User: The target is a DUF1801 domain-containing protein from Bacteroidota: MDKFKNTNDYLKTLDESKKEIIVRIIDTIQKTVPEAALGIAYNMPAFKYRKKPMMYFAAFTSHIGVYALPSSNTEFAQKLNAYKTGKGSIQLPLNQPIPYALIVDIARFRKEEIDALLDH

The starting binder is a nanobody: EVQLVESGGGVVQPGGSLRLSCVASRIDIENYDMAWYRQTPGNQRDWLATINVLGRPNYADSVKGRFTVSRDNAKNTVYLQMNSLRPEDTALYYCRDLQNDYWGQGTLVTVSS

How does it sit?

Reply: CDR2 lies against the target's helices: Leu54 touches Asn8, Leu11 and Ile26, Arg56 pairs with Asp27, and Asn58 meets Gln30. Binder Tyr37, Trp47 and Thr50 hold the target loop at Pro34 and Glu35. Asp33 in CDR1 and Gln99 in CDR3 hydrogen-bond to the backbone of target Leu38, in a strand, while binder Asn31 and Asp101 reach target Asn6 and Lys51, respectively.

All structures and binding outcomes here are computed predictions, not measurements. Numbering runs sequentially along each chain.

User: What does mutating Asn31 to Tyr do?

Reply: Predicted affinity falls. Asn31 hydrogen-bonds to target Asn6, and with a bulky ring replacing that amide, the nanobody has no reliable placement.

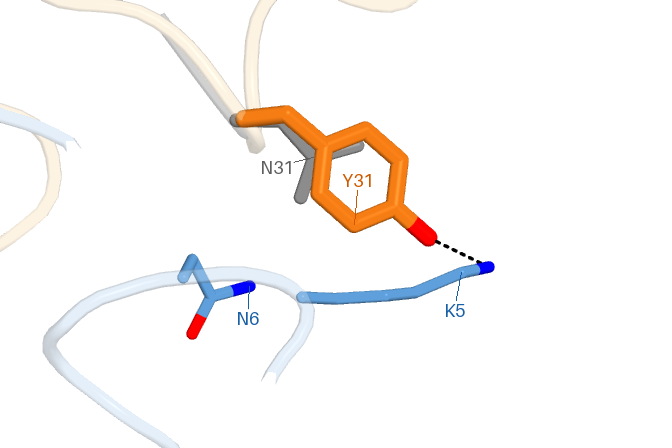
Asn31 to Tyr near target Lys5 and Asn6, with the old side chain gray, the new orange and the target blue. Dashes in these pictures mark polar contacts in a single prediction; a bond that most other predictions lack is treated as absent in the text.

User: And Arg56 to Tyr?

Reply: This lowers predicted affinity too. Neutral tyrosine cannot reproduce the salt bridge to target Asp27, which may be why the pose becomes uncertain.

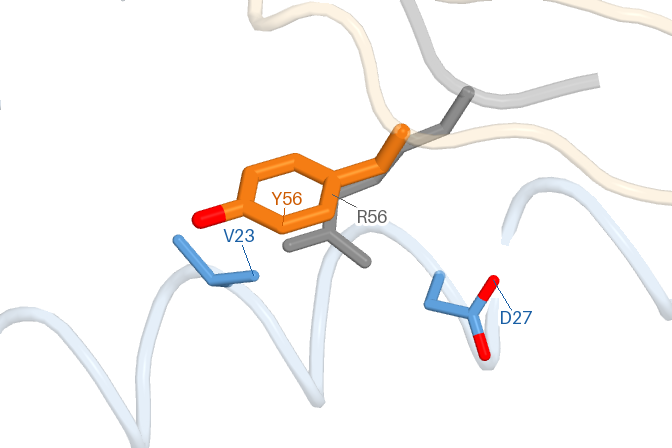
Arg56 to Tyr near target Val23 and Asp27.

User: What about Arg56 to Lys?

Reply: Predicted affinity drops, and no dependable pose emerges. Charge alone seems insufficient: target Asp27 may need arginine's reach and its forked hydrogen-bonding tip.

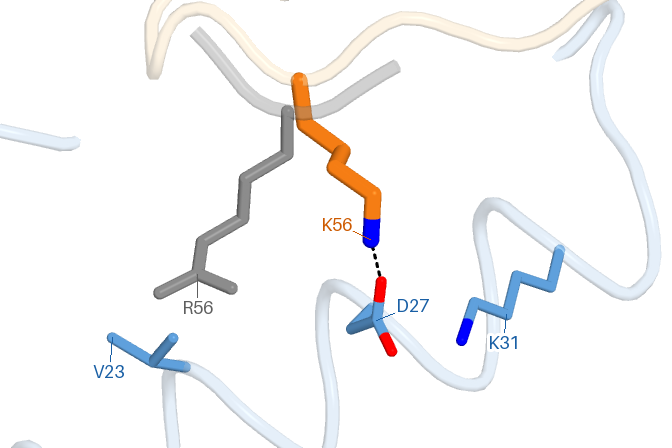
Arg56 to Lys beside target Val23, Asp27 and Lys31.

User: Leu54 to Tyr together with Asn58 to Ser?

Reply: The pair reduces predicted affinity and leaves the docking unresolved. Tyrosine might crowd leucine's spot by target Leu11 and Ile26, or serine might fall short of target Gln30; the effects cannot be separated.

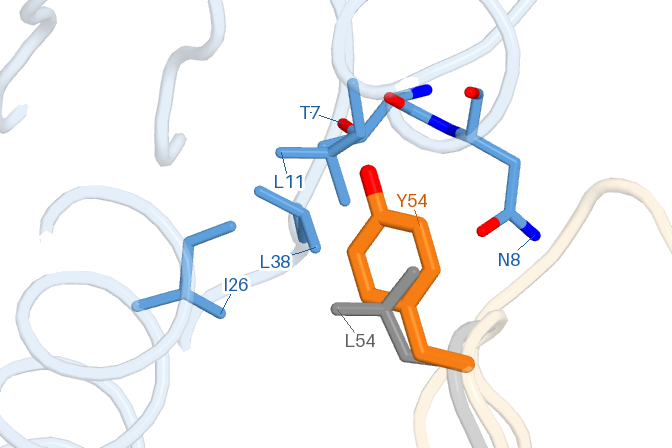
Leu54 to Tyr, overlaid on the earlier pose, with target Thr7, Asn8, Leu11, Ile26 and Leu38.

User: How does Asn31 to Ser fare?

Reply: Predicted affinity falls, with no convincing pose. Serine is polar, but perhaps too short to replace asparagine's bond to target Asn6.

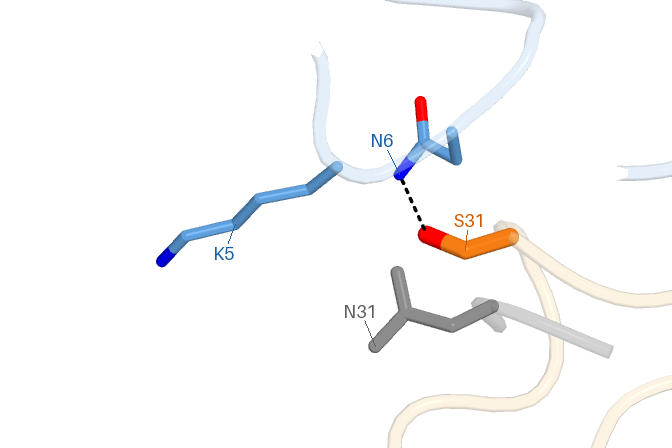
Asn31 to Ser near target Lys5 and Asn6.

User: Asn31 to Thr plus Asp33 to Arg?

Reply: This candidate also loses predicted affinity, so the starting design remains the incumbent, the best so far. Both CDR1 side chains that bond to target Asn6 and Leu38 are replaced, one with a charge reversal, and either change could explain the uncertain placement.

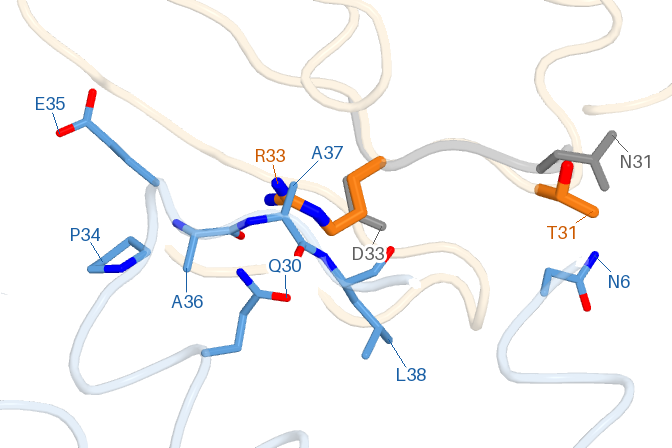
Asn31 to Thr and Asp33 to Arg, overlaid on the earlier pose, near target Asn6, Gln30 and Leu38.

User: What happens with Tyr32 to Leu?

Reply: Predicted affinity rises sharply, making this the incumbent. Neither side chain at this CDR1 position steadily touches the target, but other residues gain: binder Asp33 and Asn52 engage target Gln30, and Leu54 reaches target Thr7, although Trp47 leaves target Glu35. The effect is presumably indirect, perhaps through how the loops settle.

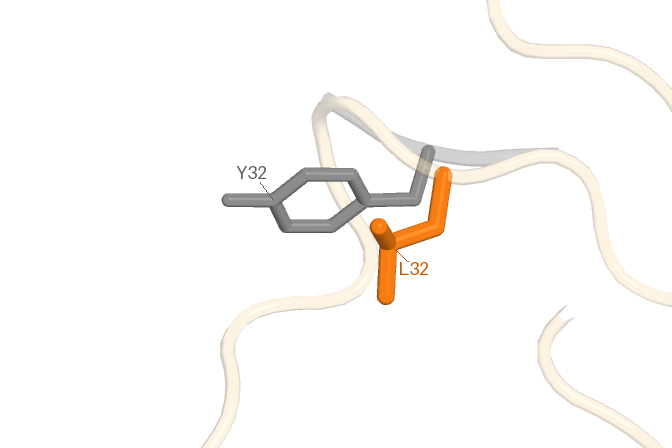
Tyr32 to Leu, with no target residue near enough to draw.

User: With Leu32 kept, what about Asn58 to Thr?

Reply: Predicted affinity holds about level, and the incumbent stays. Asn58 only grazes target Gln30 and Lys31, whereas threonine rests against Lys31. Binder Asp33 and Asn52 lose their bonds to Gln30, possibly cancelling that gain.

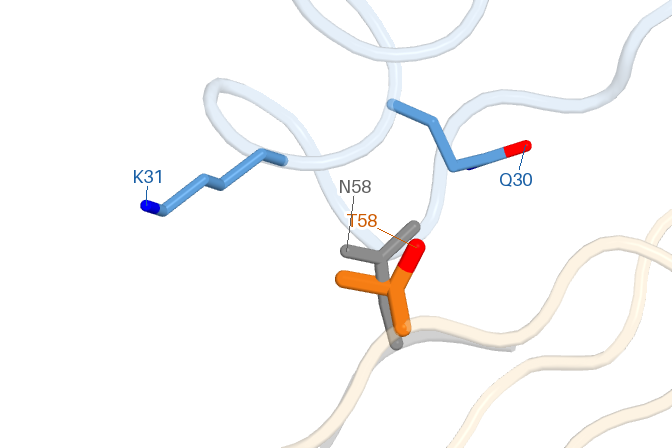
Asn58 to Thr beside target Gln30 and Lys31.

User: Thr50 to Ile with Arg56 to Glu?

Reply: Predicted affinity falls steeply, and the pose is unreliable. Isoleucine lacks the hydroxyl for bonding to the target's Pro34 backbone, and glutamate would face target Asp27 with a like charge. Either could be responsible.

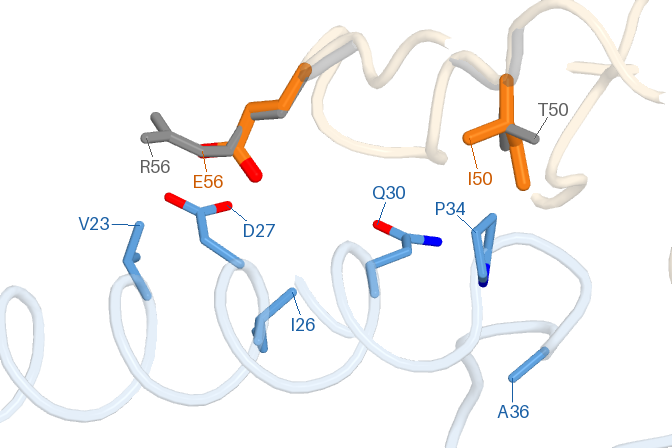
Thr50 to Ile and Arg56 to Glu, overlaid on the earlier pose, near target Val23, Asp27 and Pro34.

User: And Asn31 to Leu?

Reply: There is a large fall in predicted affinity, with no settled pose. Leucine is about asparagine's size but cannot hydrogen-bond to target Asn6, suggesting that the amide itself matters.

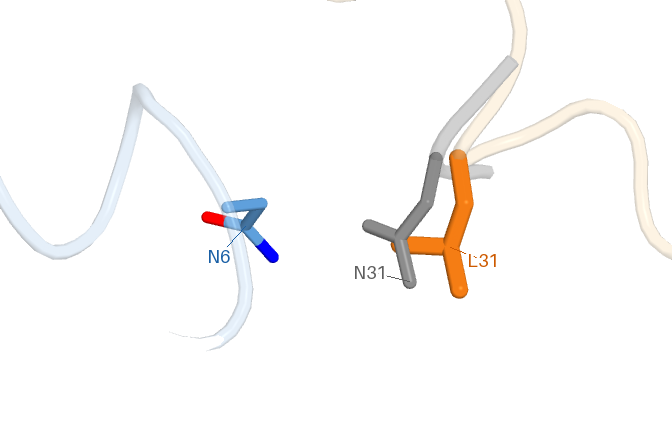
Asn31 to Leu beside target Asn6.

User: What does Leu54 to Trp do?

Reply: It cuts predicted affinity sharply. Leucine nestles among target Thr7, Asn8, Leu11 and Leu38, while the tryptophan candidate cannot be placed with confidence. Its double ring is probably too large for the site.

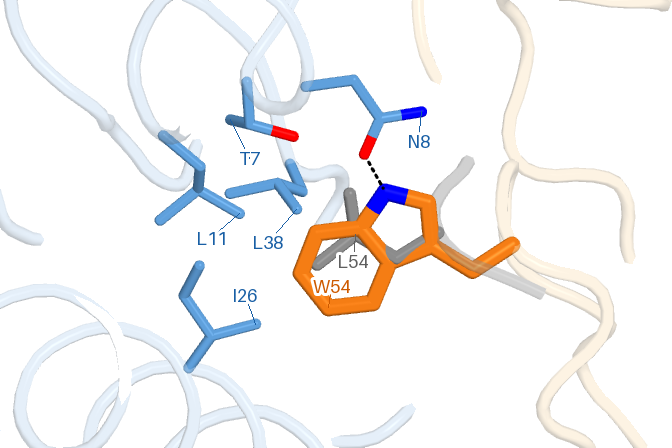
Leu54 to Trp among target Thr7, Asn8, Leu11, Ile26 and Leu38.

User: Asp33 to Asn along with Asn58 to His?

Reply: Predicted affinity rises greatly, and both mutations join the incumbent. Asn33 keeps the bond to target Gln30, switches its backbone partner from target Leu38 to Ala36, and lies against Ala37 and Leu38. His58 turns a glancing touch into packing against target Asp27, Gln30 and Lys31. Binder Trp47 regains target Glu35, while Asn52 lets go of target Gln30.

A neutral amide may suit the target's backbone better than a charge, and a ring may cover the helix better, but neither mutation is tested alone.

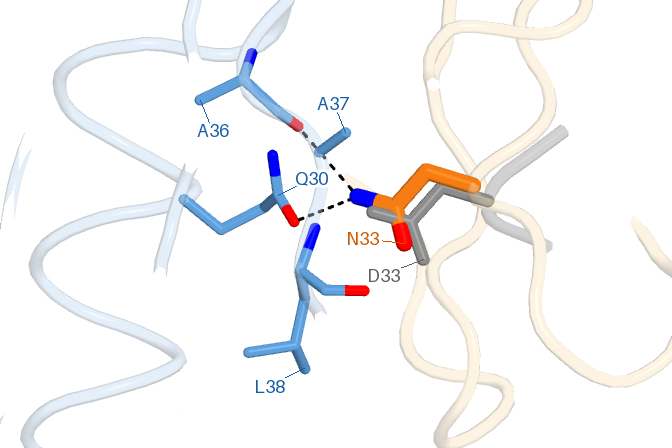
Asp33 to Asn with target Gln30, Ala36, Ala37 and Leu38.

User: From there, Asn33 to His and Leu98 to Ile?

Reply: Predicted affinity drops a long way. His33 still bonds to target Gln30 and Ala36 and adds the Pro34 backbone, and Ile98 in CDR3 touches target Glu35 as leucine does. However, binder Asn31 loses target Asn6, and Tyr37 and Trp47 stop packing against target Glu35. One or both new shapes may displace these residues.

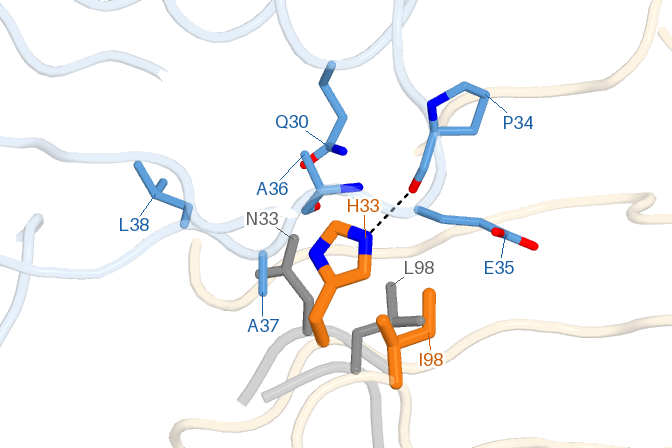
Asn33 to His and Leu98 to Ile near target Gln30 and Pro34 through Leu38.

User: How about Gln99 to Leu?

Reply: Predicted affinity falls heavily, leaving no trustworthy pose. Glutamine touches target Ala37 and bonds to the Leu38 backbone; a purely hydrophobic side chain may be ill suited beside those polar backbone groups.

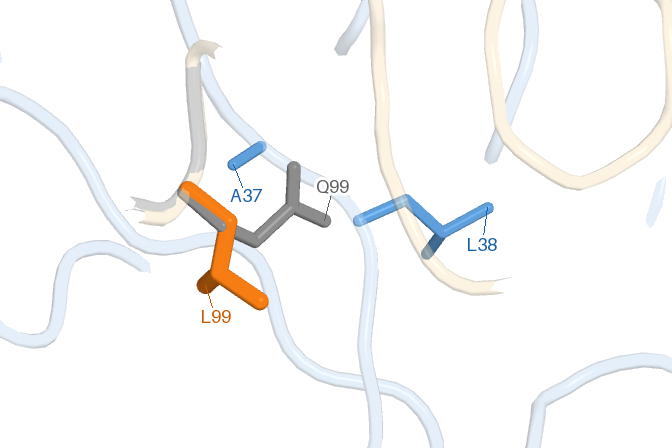
Gln99 to Leu, overlaid on the earlier pose, by target Ala37 and Leu38.

User: Arg96 to Leu?

Reply: That lowers predicted affinity. Arg96 in CDR3 forms a salt bridge with target Glu35, whereas leucine makes no lasting contact. Binder Tyr37 also loses its bond to Glu35, Asn33 loses those to target Gln30 and Ala36, and binder Lys64 approaches the like-charged target Lys31. The bridge appears to support a wider network.

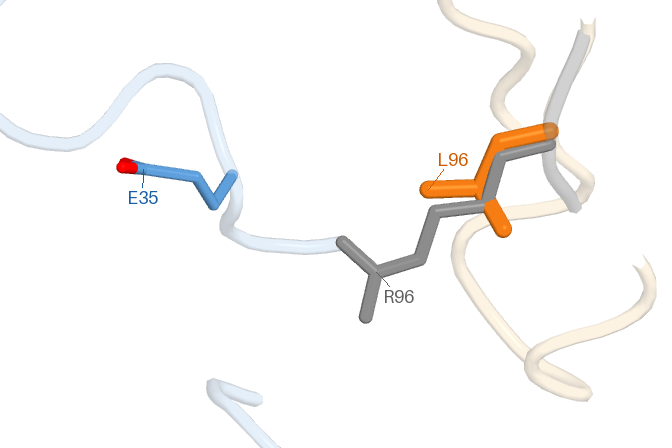
Arg96 to Leu beside target Glu35.

User: What does Arg56 to Tyr do on this incumbent?

Reply: Predicted affinity plunges. Arginine lies against target Val23 and pairs with Asp27, and with tyrosine the placement is again doubtful. The gains elsewhere apparently cannot replace that pairing.

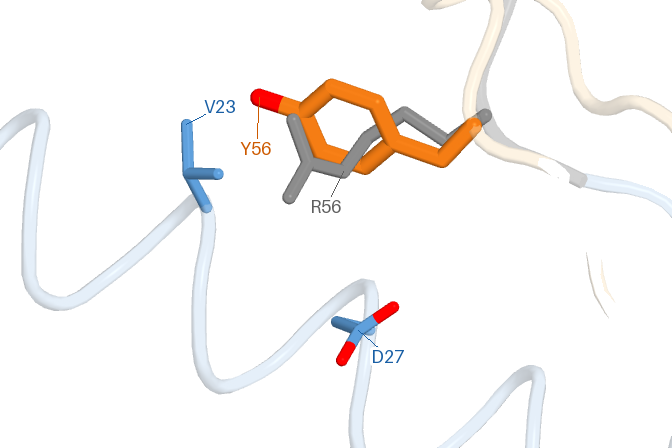
Arg56 to Tyr by target Val23 and Asp27.

User: And Gln99 to Asp?

Reply: Predicted affinity rises, and this candidate becomes the incumbent. Asp99 gives up the backbone bond to target Leu38 and only brushes Ala37, Leu38 and Lys51. Binder Asn52 regains its bond to target Gln30, but Asn31 loses its bond to target Asn6, and Asn33 those to target Gln30 and Ala36. These contacts do not explain the gain. Attraction to target Lys51 is possible, and a preference for polarity would also fit leucine's result.

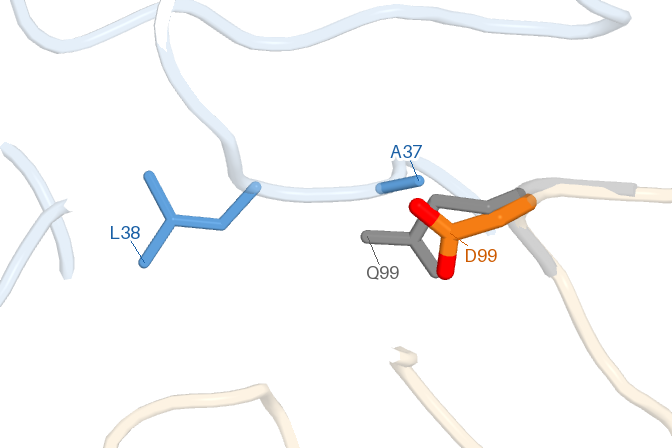
Gln99 to Asp near target Ala37 and Leu38.

User: Which design is best overall?

Reply: The one carrying Tyr32 to Leu, Asp33 to Asn, Asn58 to His and Gln99 to Asp: EVQLVESGGGVVQPGGSLRLSCVASRIDIENLNMAWYRQTPGNQRDWLATINVLGRPHYADSVKGRFTVSRDNAKNTVYLQMNSLRPEDTALYYCRDLDNDYWGQGTLVTVSS

Its predicted affinity is far above the starting design's, and its interface is confidently modelled.

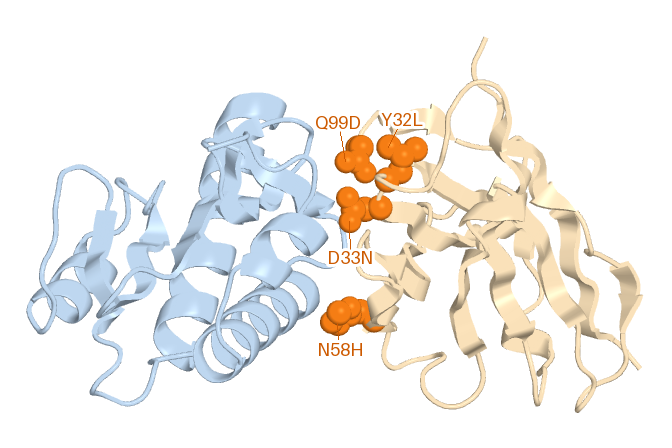
The final complex, target pale blue and binder pale orange, with side chains that differ from the start as orange spheres.

User: What does this target want from a binder?

Reply: The predictions favor an arginine at each of two target acids, Arg56 for Asp27 and Arg96 for Glu35, with binder Tyr37, Trp47 and Leu98 also surrounding Glu35. They favor a medium-sized hydrophobic residue, Leu54, against target Leu11, Ile26 and Leu38, and the best design uses neutral polar Thr50 and Asn52 to bond to the target's Pro34 backbone and Gln30.

Binder Asn33 along the strand and His58 on the helix are favored as a pair. So, individually, are leucine at 32 and aspartate at 99, despite little direct contact. Asparagine beats every replacement tried at 31, although its bond is absent from the final model.

The predictions argue against replacing either arginine, even with lysine at 56, and against large rings at 54 or leucine at 99. Arginine or histidine at 33 and isoleucine at 50 or 98 are also suspect, though each appears only alongside another mutation.